# Side-chain replacements in a minibinder against a putative pre-16S rRNA nuclease

A surface that mixes hydrocarbon with charge poses a chemical problem: a binder must cover the nonpolar groups without stripping water from charged ones that it cannot pair. The site considered here, on the putative pre-16S rRNA nuclease of Aster yellows witches'-broom phytoplasma, has aliphatic helical faces bordered by acidic residues and a lysine-rich loop.

Target sequence: MLNCQNNASLGLDLGEKTLGIALSQTGIIAQNLKTIFFDTHKYDQLIAPLQKIISQYQIKKIILGYPKHMNNDIGIKAKISNYFKKTLENKFGQVKVILWDERLSTVQAIQILKTNNKKKGKILQMKDEIAASIILQNYLDYIKLHPNKEN

Starting 64-residue minibinder: PEDRLSYEEIASIIEWLYERARNDRRLRREVIPAIEEYLGQSPELSKYERQYIEGILNRLKAMQ

Modelled complex:
């Protein structure tokens, strides 16, 4: 029981009509979970399915991608992420929601293309939600190296 | 076990990068050569798969 509660987190990649979702139950490895489809701008449609996932996996932390421009500007996509964070906090008061700058995840995605990066290791369950997994894994790796900077 | 991402996984990454790069000039400058390198390293792509990725690449280049 203790392992399920201490480290469970979701990574979220919010699009205009899709929400990519990744899961880490241990706080070490991110894996694709699913994509939820919704009507453009109807973010409240995401609440019920997210409630089910949060309850099922005992989620304590949500890592929401924060798509700033590479020059550090806040564009419309980042403003939408700010709004969604507040919506999640209002609906799921026991879950910590962290905006996570996508720029490092973007750099990692670029590196994958340039090296045709080989996927090695014990976990090979990469699915269609690869962007959400990259965002969550980037966060998990960062807090492992910087334990004093937990968001 | 496979030690490389599938075409579908790579195409998803390229689409994700495209959506961000079309409004971000600095990102476009990094993404364009990355896609070119992928295409050059991927002789196994079908003609259709290659044409799809090239279409994305050409759209990014037209924004320069």
């Amino acid at each position: 029981m203790l392992n399920c509660q201490n480290n469970a987190s979701l990574g979220l990649d919010l699009g205009e009509k899709t929400l990519g979702i990744a899961l880490s139950q241990t706080g070490i490895i991110a894996q694709n979970l699913k994509t939820i489809f919704f009507d453009t701008h109807k973010y409240d449609q995401l609440i019920a399915p997210l409630q089910k996932i949060i309850s099922q996996y005992q989620i304590k932390k949500i890592i929401l991608g924060y798509p700033k421009h590479m020059n550090n500007d806040i564009g419309i996509k980042a403003k939408i992420s700010n709004y969604f964070k507040k919506t999640l906090e209002n609906k799921f008061g026991q879950v910590k929601v962290i905006l996570w700058d996508e720029r490092l995840s973007t750099v990692q995605a670029i590196q994958i293309l340039k090296t045709n990066n080989k996927k090695k290791g014990k976990i090979l369950q990469m699915k269609d939600e690869i962007a959400a997994s990259i965002i969550l894994q980037n966060y998990l790796d960062y807090i492992k190296l910087h334990p004093n900077k937990e968001n | 076990p496979e030690d490389r991402l599938s075409y579908e996984e790579i195409a998803s990454i390229i689409e994700w990068l495209y959506e961000r790069a079309r409004n971000d000039r600095r990102l476009r400058r990094e993404v364009i050569p990355a896609i070119e390198e992928y295409l050059g390293q991927s002789p196994e792509l079908s003609k259709y798969e290659r044409q799809y990725i090239e279409g994305i690449l050409n759209r990014l280049k037209a924004m320069q």

Every structure and binding effect described here is computed rather than measured. Each step makes one or more replacements in the running best binder, and they are carried forward only if the result improves on it.

## Step 1: R4K+W16F

Binder R4, in the N-terminal loop, lies against target K118. W16, in helix 1, hydrogen-bonds to target D13 and contacts S105, T106, A109 and A131. The predicted effect is negative. No reliable complex emerges, and the two replacements cannot be judged separately here.

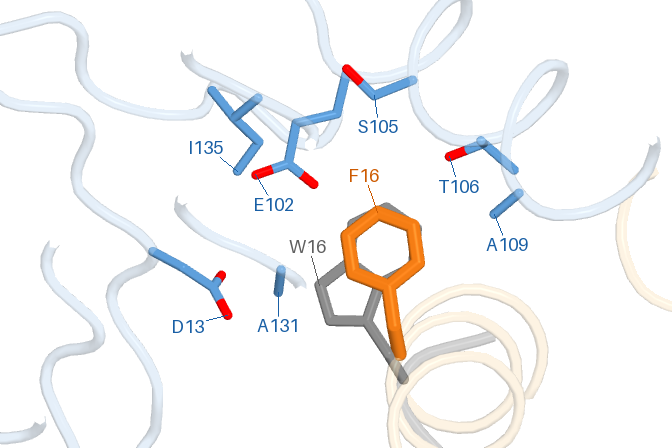
W16F near target D13, T106 and A109, with the old side chain gray, the new one orange and target residues blue. Throughout, dashed lines are the polar contacts of just the one model drawn; the text follows the consensus of the predictions, so the two can differ.

## Step 2: A34Y

Binder A34, in helix 2, rests its methyl group against target L113 and K114. Tyrosine gives a predicted loss. The binder can no longer be placed with confidence, perhaps because the ring does not fit between the helices.

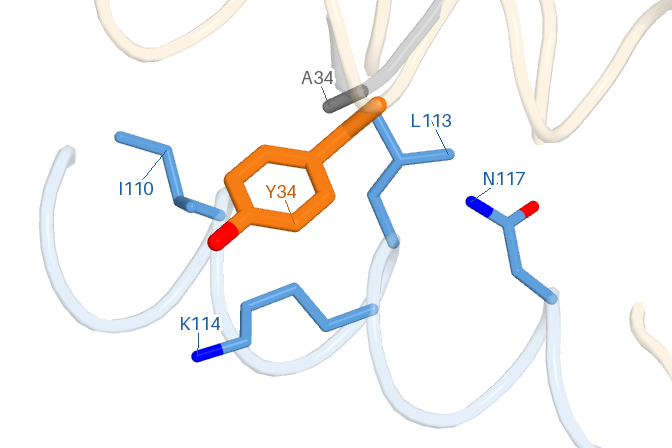
A34Y beside target L113 and K114, with the old binder superimposed on the new pose.

## Step 3: E37Q

Binder E37, in helix 2, touches target K114. Glutamine leaves the prediction essentially unchanged. It keeps the contact and adds a hydrogen bond to that lysine's backbone, suggesting that the negative charge is dispensable.

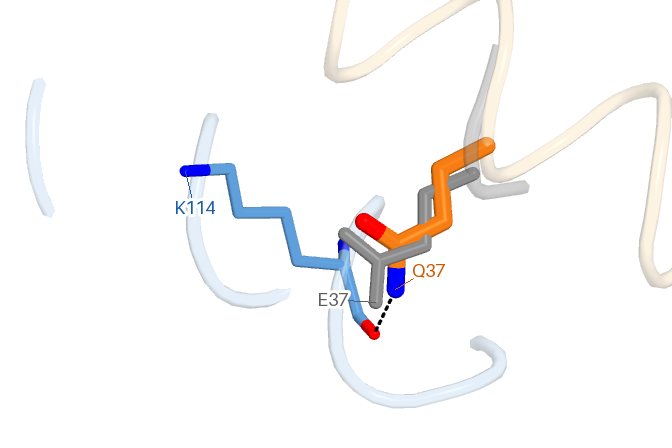
E37Q beside target K114.

## Step 4: R4Y+D24N

Binder R4 contacts target K118, while D24, in the loop after helix 1, meets target H69 and M70 and hydrogen-bonds to the M70 backbone. The pair is probably inferior by the score. The binder shifts: Y4 hydrogen-bonds to target N117, but N24 has no stable contact and R20 loses its salt bridge to target D13. Either replacement could be responsible.

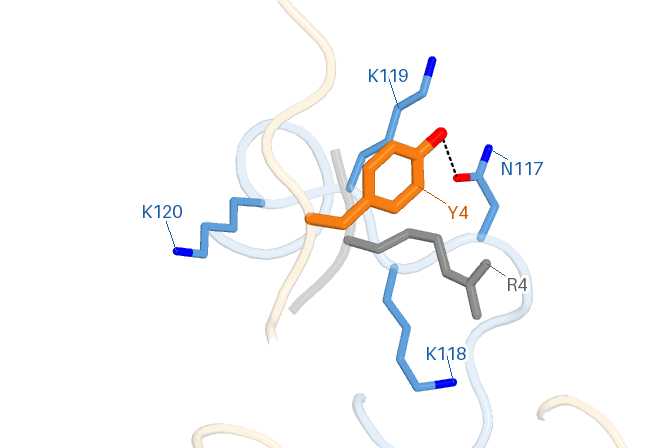
R4Y near target N117, K118 and K119, with the old binder superimposed on the new pose.

## Step 5: R26E

Binder R26, in helix 2, leans on target M70 and N71. Reversing its charge has a neutral predicted effect. E26 retains only the N71 contact, while binder E8 gains a salt bridge to target K127, so small changes may cancel.

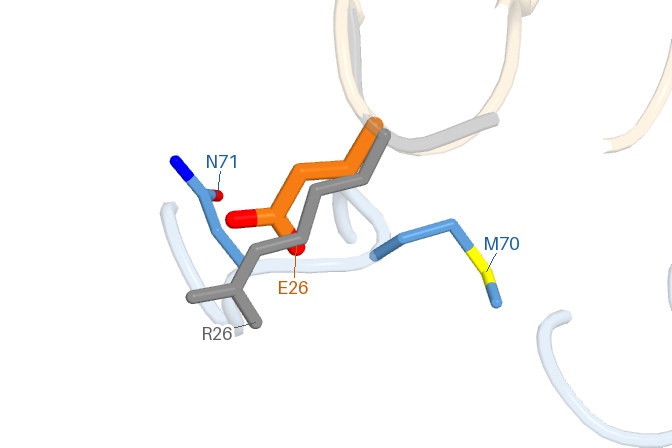
R26E beside target M70 and N71.

## Step 6: S12R

Binder S12, in helix 1, only grazes target D128 and I130. Arginine brings a slight predicted gain and enters the running best. It too makes only glancing contact, now including target K127. Attraction to the acidic D128 is plausible, but the contacts do not explain the gain.

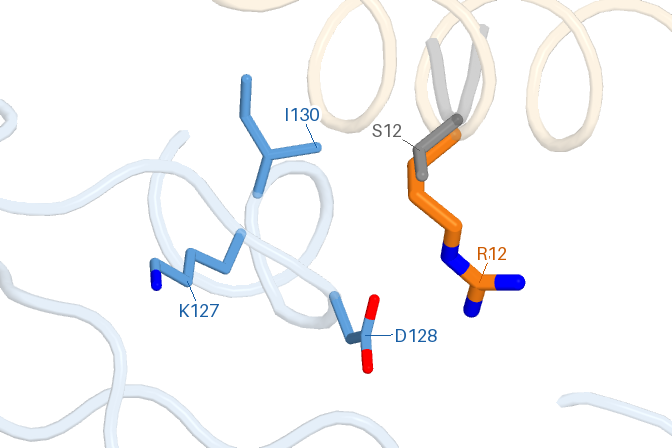
S12R near target K127, D128 and I130.

## Step 7: R4K

In the running best, R4 touches target N117 and hydrogen-bonds to the N116 backbone. Lysine is equivalent by the score. It keeps only the N117 contact, though a new backbone hydrogen bond between binder L5 and target N117 may compensate. This tolerance points to W16F as the likelier cause of the loss in step 1.

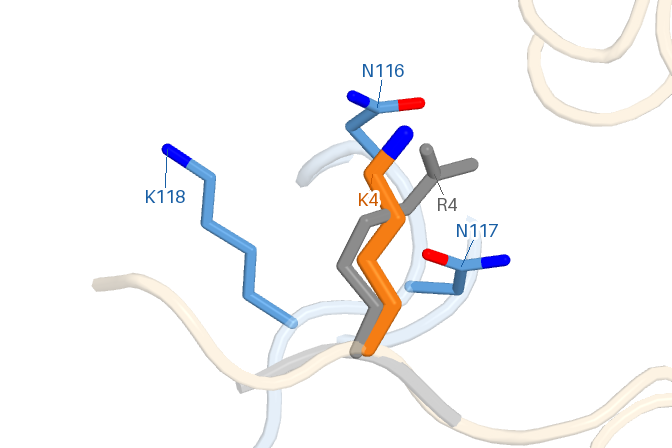
R4K near target N116, N117 and K118.

## Step 8: E9I

Binder E9, in helix 1, contacts target M126 and hydrogen-bonds to its backbone. With isoleucine, the predicted effect is negative. I9 touches target M126, K127 and I130, but this wider packing apparently fails to repay the lost hydrogen bond. Binder E19 also approaches the like-charged target E16.

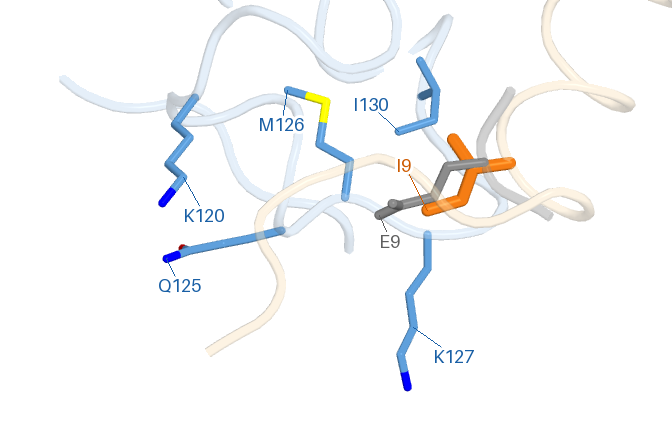
E9I near target M126, K127 and I130.

## Step 9: N23L+Q41L

Binder N23, ending helix 1, hydrogen-bonds through its backbone to target H69. Q41, in helix 2, does likewise to target N116 and lies against it. The double replacement is superior by the score and becomes the running best.

L23 now meets target K77, L41 rests on target N116, and binder L5 gains contacts with target I112, N117 and K119. Leucine may suit the hydrocarbon stem of K77, but neither replacement can be credited alone.

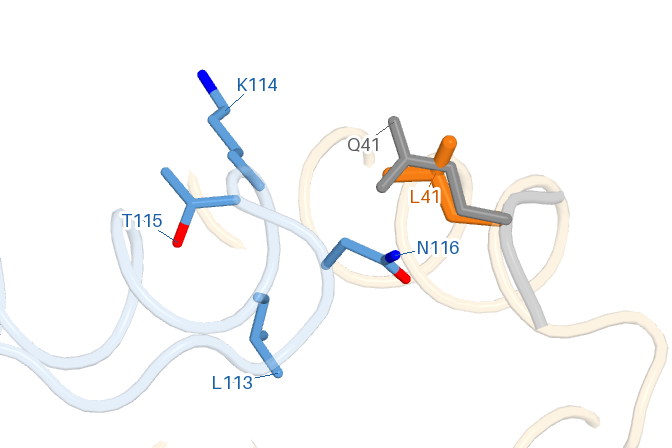
Q41L near target K114 and N116.

## Step 10: L41R

The binder's new L41 touches target N116. Replacing it with arginine makes no appreciable predicted difference. R41 instead hydrogen-bonds to the backbone of target K114, which suggests that either a polar or a nonpolar contact serves here.

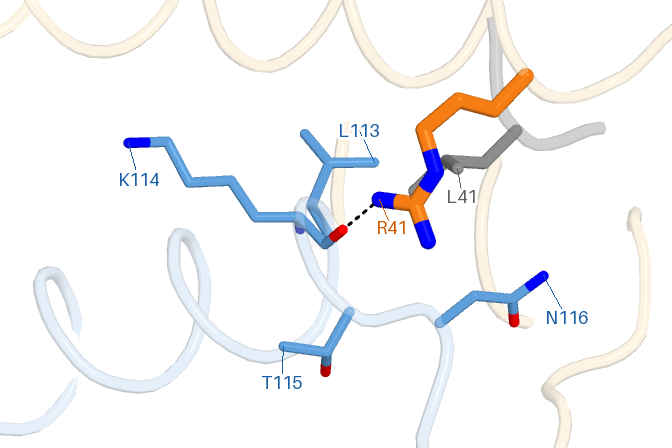
L41R near target K114 and N116.

## Step 11: A34V

Binder A34 still sits against target L113 and K114. Valine causes a large predicted loss, and no dependable binding mode is found. As with tyrosine, crowding is a likely cause, and valine's branched β-carbon also suits a helix less well.

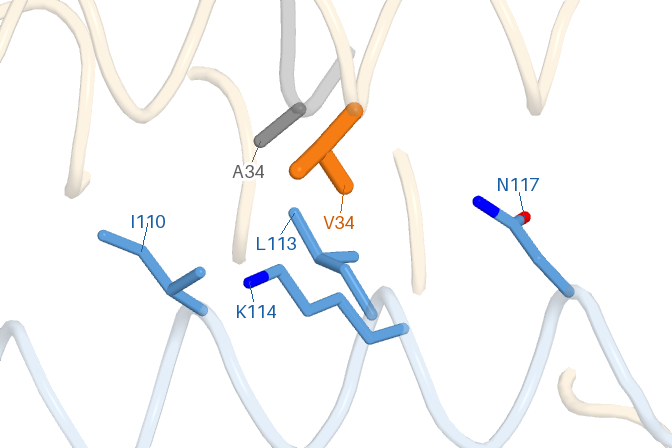
A34V beside target I110, L113 and K114.

## Step 12: L23Y

Binder L23 contacts target K77. The tyrosine variant is level with the running best by the score. Y23 also reaches target I76 and makes a backbone hydrogen bond to H69, showing that added contacts need not bring a predicted gain.

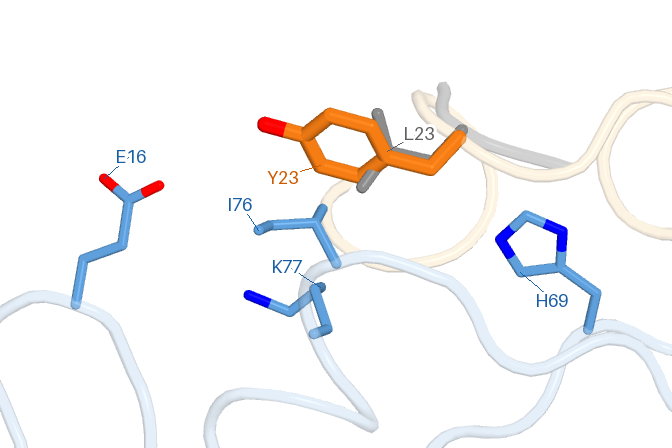
L23Y near target H69, I76 and K77.

## Step 13: W16F

Binder W16 hydrogen-bonds to target D13 and lies among E102, S105, T106, A109 and A131. The predicted effect of phenylalanine alone is strongly negative. F16 keeps most of the packing and reaches target I135, but the D13 bond disappears and the binder shifts. The indole probably matters because it combines a broad ring with a well-placed NH donor.

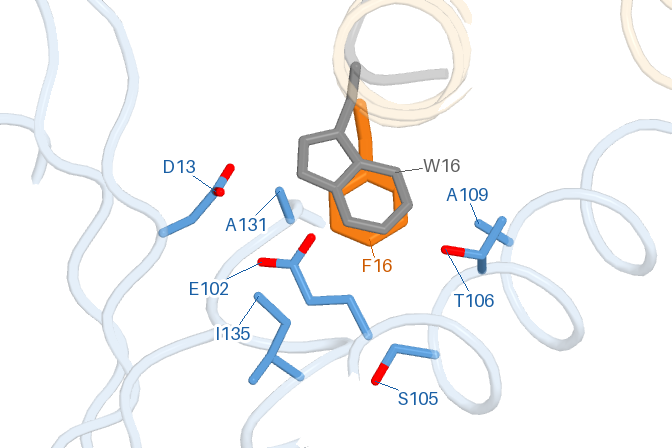
W16F among target D13, S105, T106, A109, A131 and I135.

## Step 14: D24S+A34F

Binder D24 engages target H69 and M70, and binder A34 meets target L113 and K114. This variant is far inferior by the score and has no trustworthy placement. Crowding at position 34 would match earlier steps, although serine may contribute.

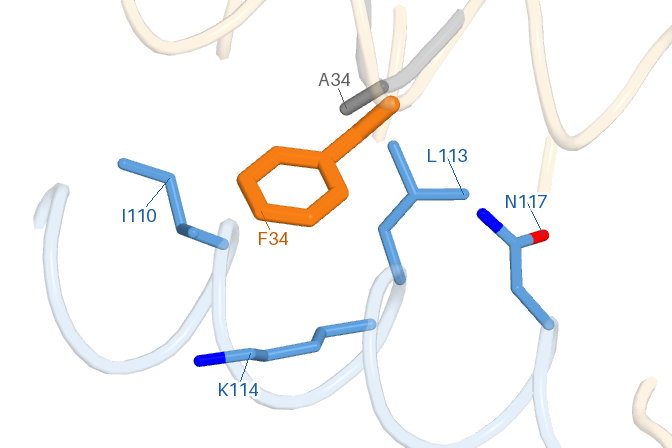
A34F beside target L113 and K114, with the old binder superimposed on the new pose.

## Step 15: Y38I

Binder Y38, in helix 2, lies on target L113. Isoleucine gives neither a clear predicted gain nor a loss. It preserves that contact and adds target N116, so nonpolar bulk seems sufficient without a ring.

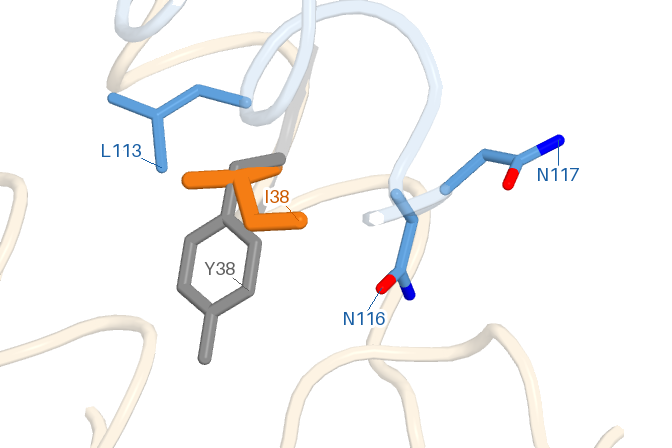
Y38I near target L113 and N116.

## Step 16: I35W

Binder I35, in helix 2, has only marginal contact with target L113. A large predicted loss follows its replacement by tryptophan. The complex is too uncertain to supply a reason, though the bulky ring might disturb packing between the binder's own helices.

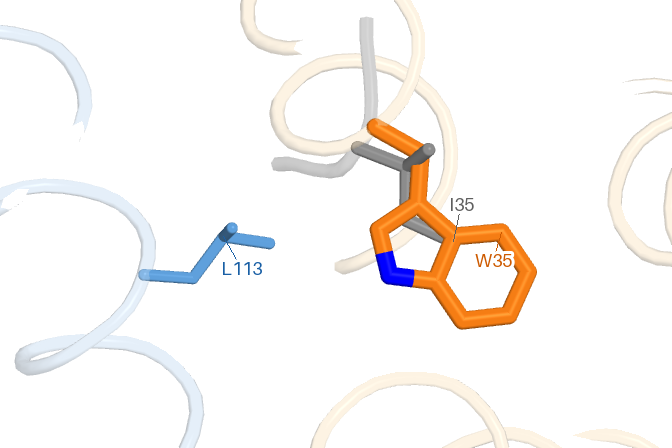
I35W beside target L113.

## Step 17: E2W

Binder E2, in the N-terminal loop, just brushes target K119. Tryptophan yields a predicted gain and joins the running best. W2 lies against target I112, I130, S133 and I134, and its backbone hydrogen-bonds to K119. Covering this largely aliphatic patch, for which glutamate is poorly suited, probably outweighs the hydrogen bonds lost by binder D3 and R4.

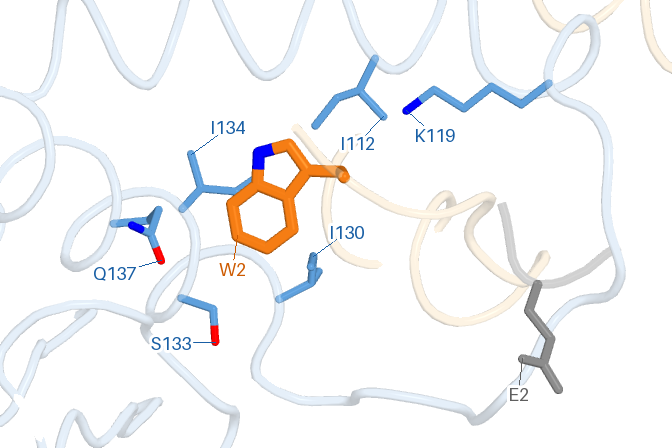
E2W among target I112, I130, S133 and I134, with the old binder superimposed on the new pose.

## Step 18: W2P+A34V

Binder W2 covers that patch, while A34 adjoins target L113 and K114. Together the replacements have a strongly negative predicted effect, leaving no credible model of the complex. A34V alone already gave a large loss, so the cost of proline is unknown.

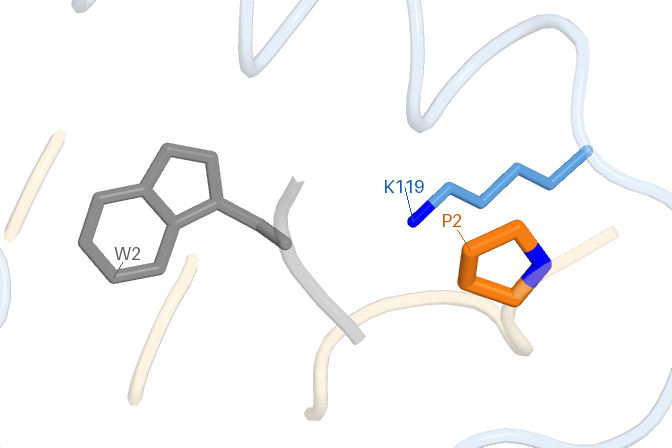
W2P near target K119, with the old binder superimposed on the new pose.

## Step 19: W16Y+L41Q

Binder W16 bonds to target D13 amid its usual neighbours, and the backbone of binder L41 hydrogen-bonds to target N117. The result is a large predicted loss, with the binding geometry unresolved. Since position 41 has accommodated glutamine before, suspicion falls on tyrosine, whose hydroxyl may not stand in for the indole NH, but this step does not isolate it.

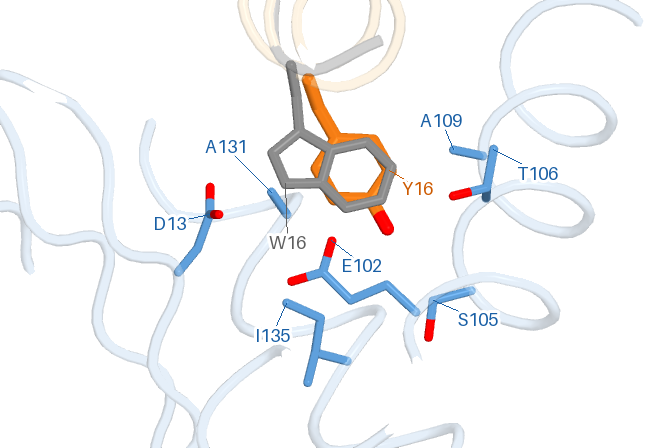
W16Y among target D13, E102, T106 and A109.

## The final design: E2W+S12R+N23L+Q41L

The overall best design comes from step 17. It is far superior to the start by the score, and its interface is predicted with moderate confidence.

Final sequence: PWDRLSYEEIARIIEWLYERARLDRRLRREVIPAIEEYLGLSPELSKYERQYIEGILNRLKAMQ

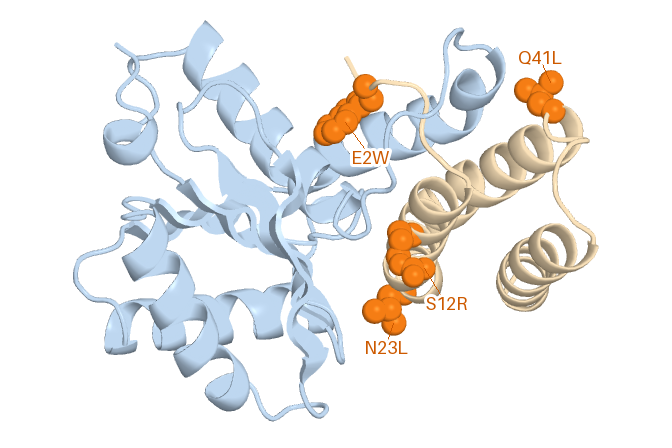
The final complex, with the target pale blue, the binder pale orange and side chains that differ from the start as orange spheres.

## What this target wants from a binder

The predictions favor a nonpolar core with polar anchors. Binder I10, I13, I14, L17 and V31 cover the target helix around A109, I110 and L113. Binder R20 pairs with target D13 and E102, and binder D24 holds the backbone of target M70, although none of these binder positions is varied alone.

The clearest predicted preferences are for tryptophan at binder position 16, to pack and donate a hydrogen bond to target D13; alanine at 34, where space appears tight; and tryptophan at 2, over the target's isoleucine patch. Glutamate is preferred to isoleucine at 9, arginine at 12 helps slightly, and leucines at 23 and 41 help when introduced together. Binder positions 4, 23, 26, 37, 38 and 41 tolerate the single replacements tried.

The predictions argue against enlarging binder A34, placing tryptophan at 35, exchanging W16 for a smaller ring, or trading the hydrogen bond of E9 for more nonpolar contact.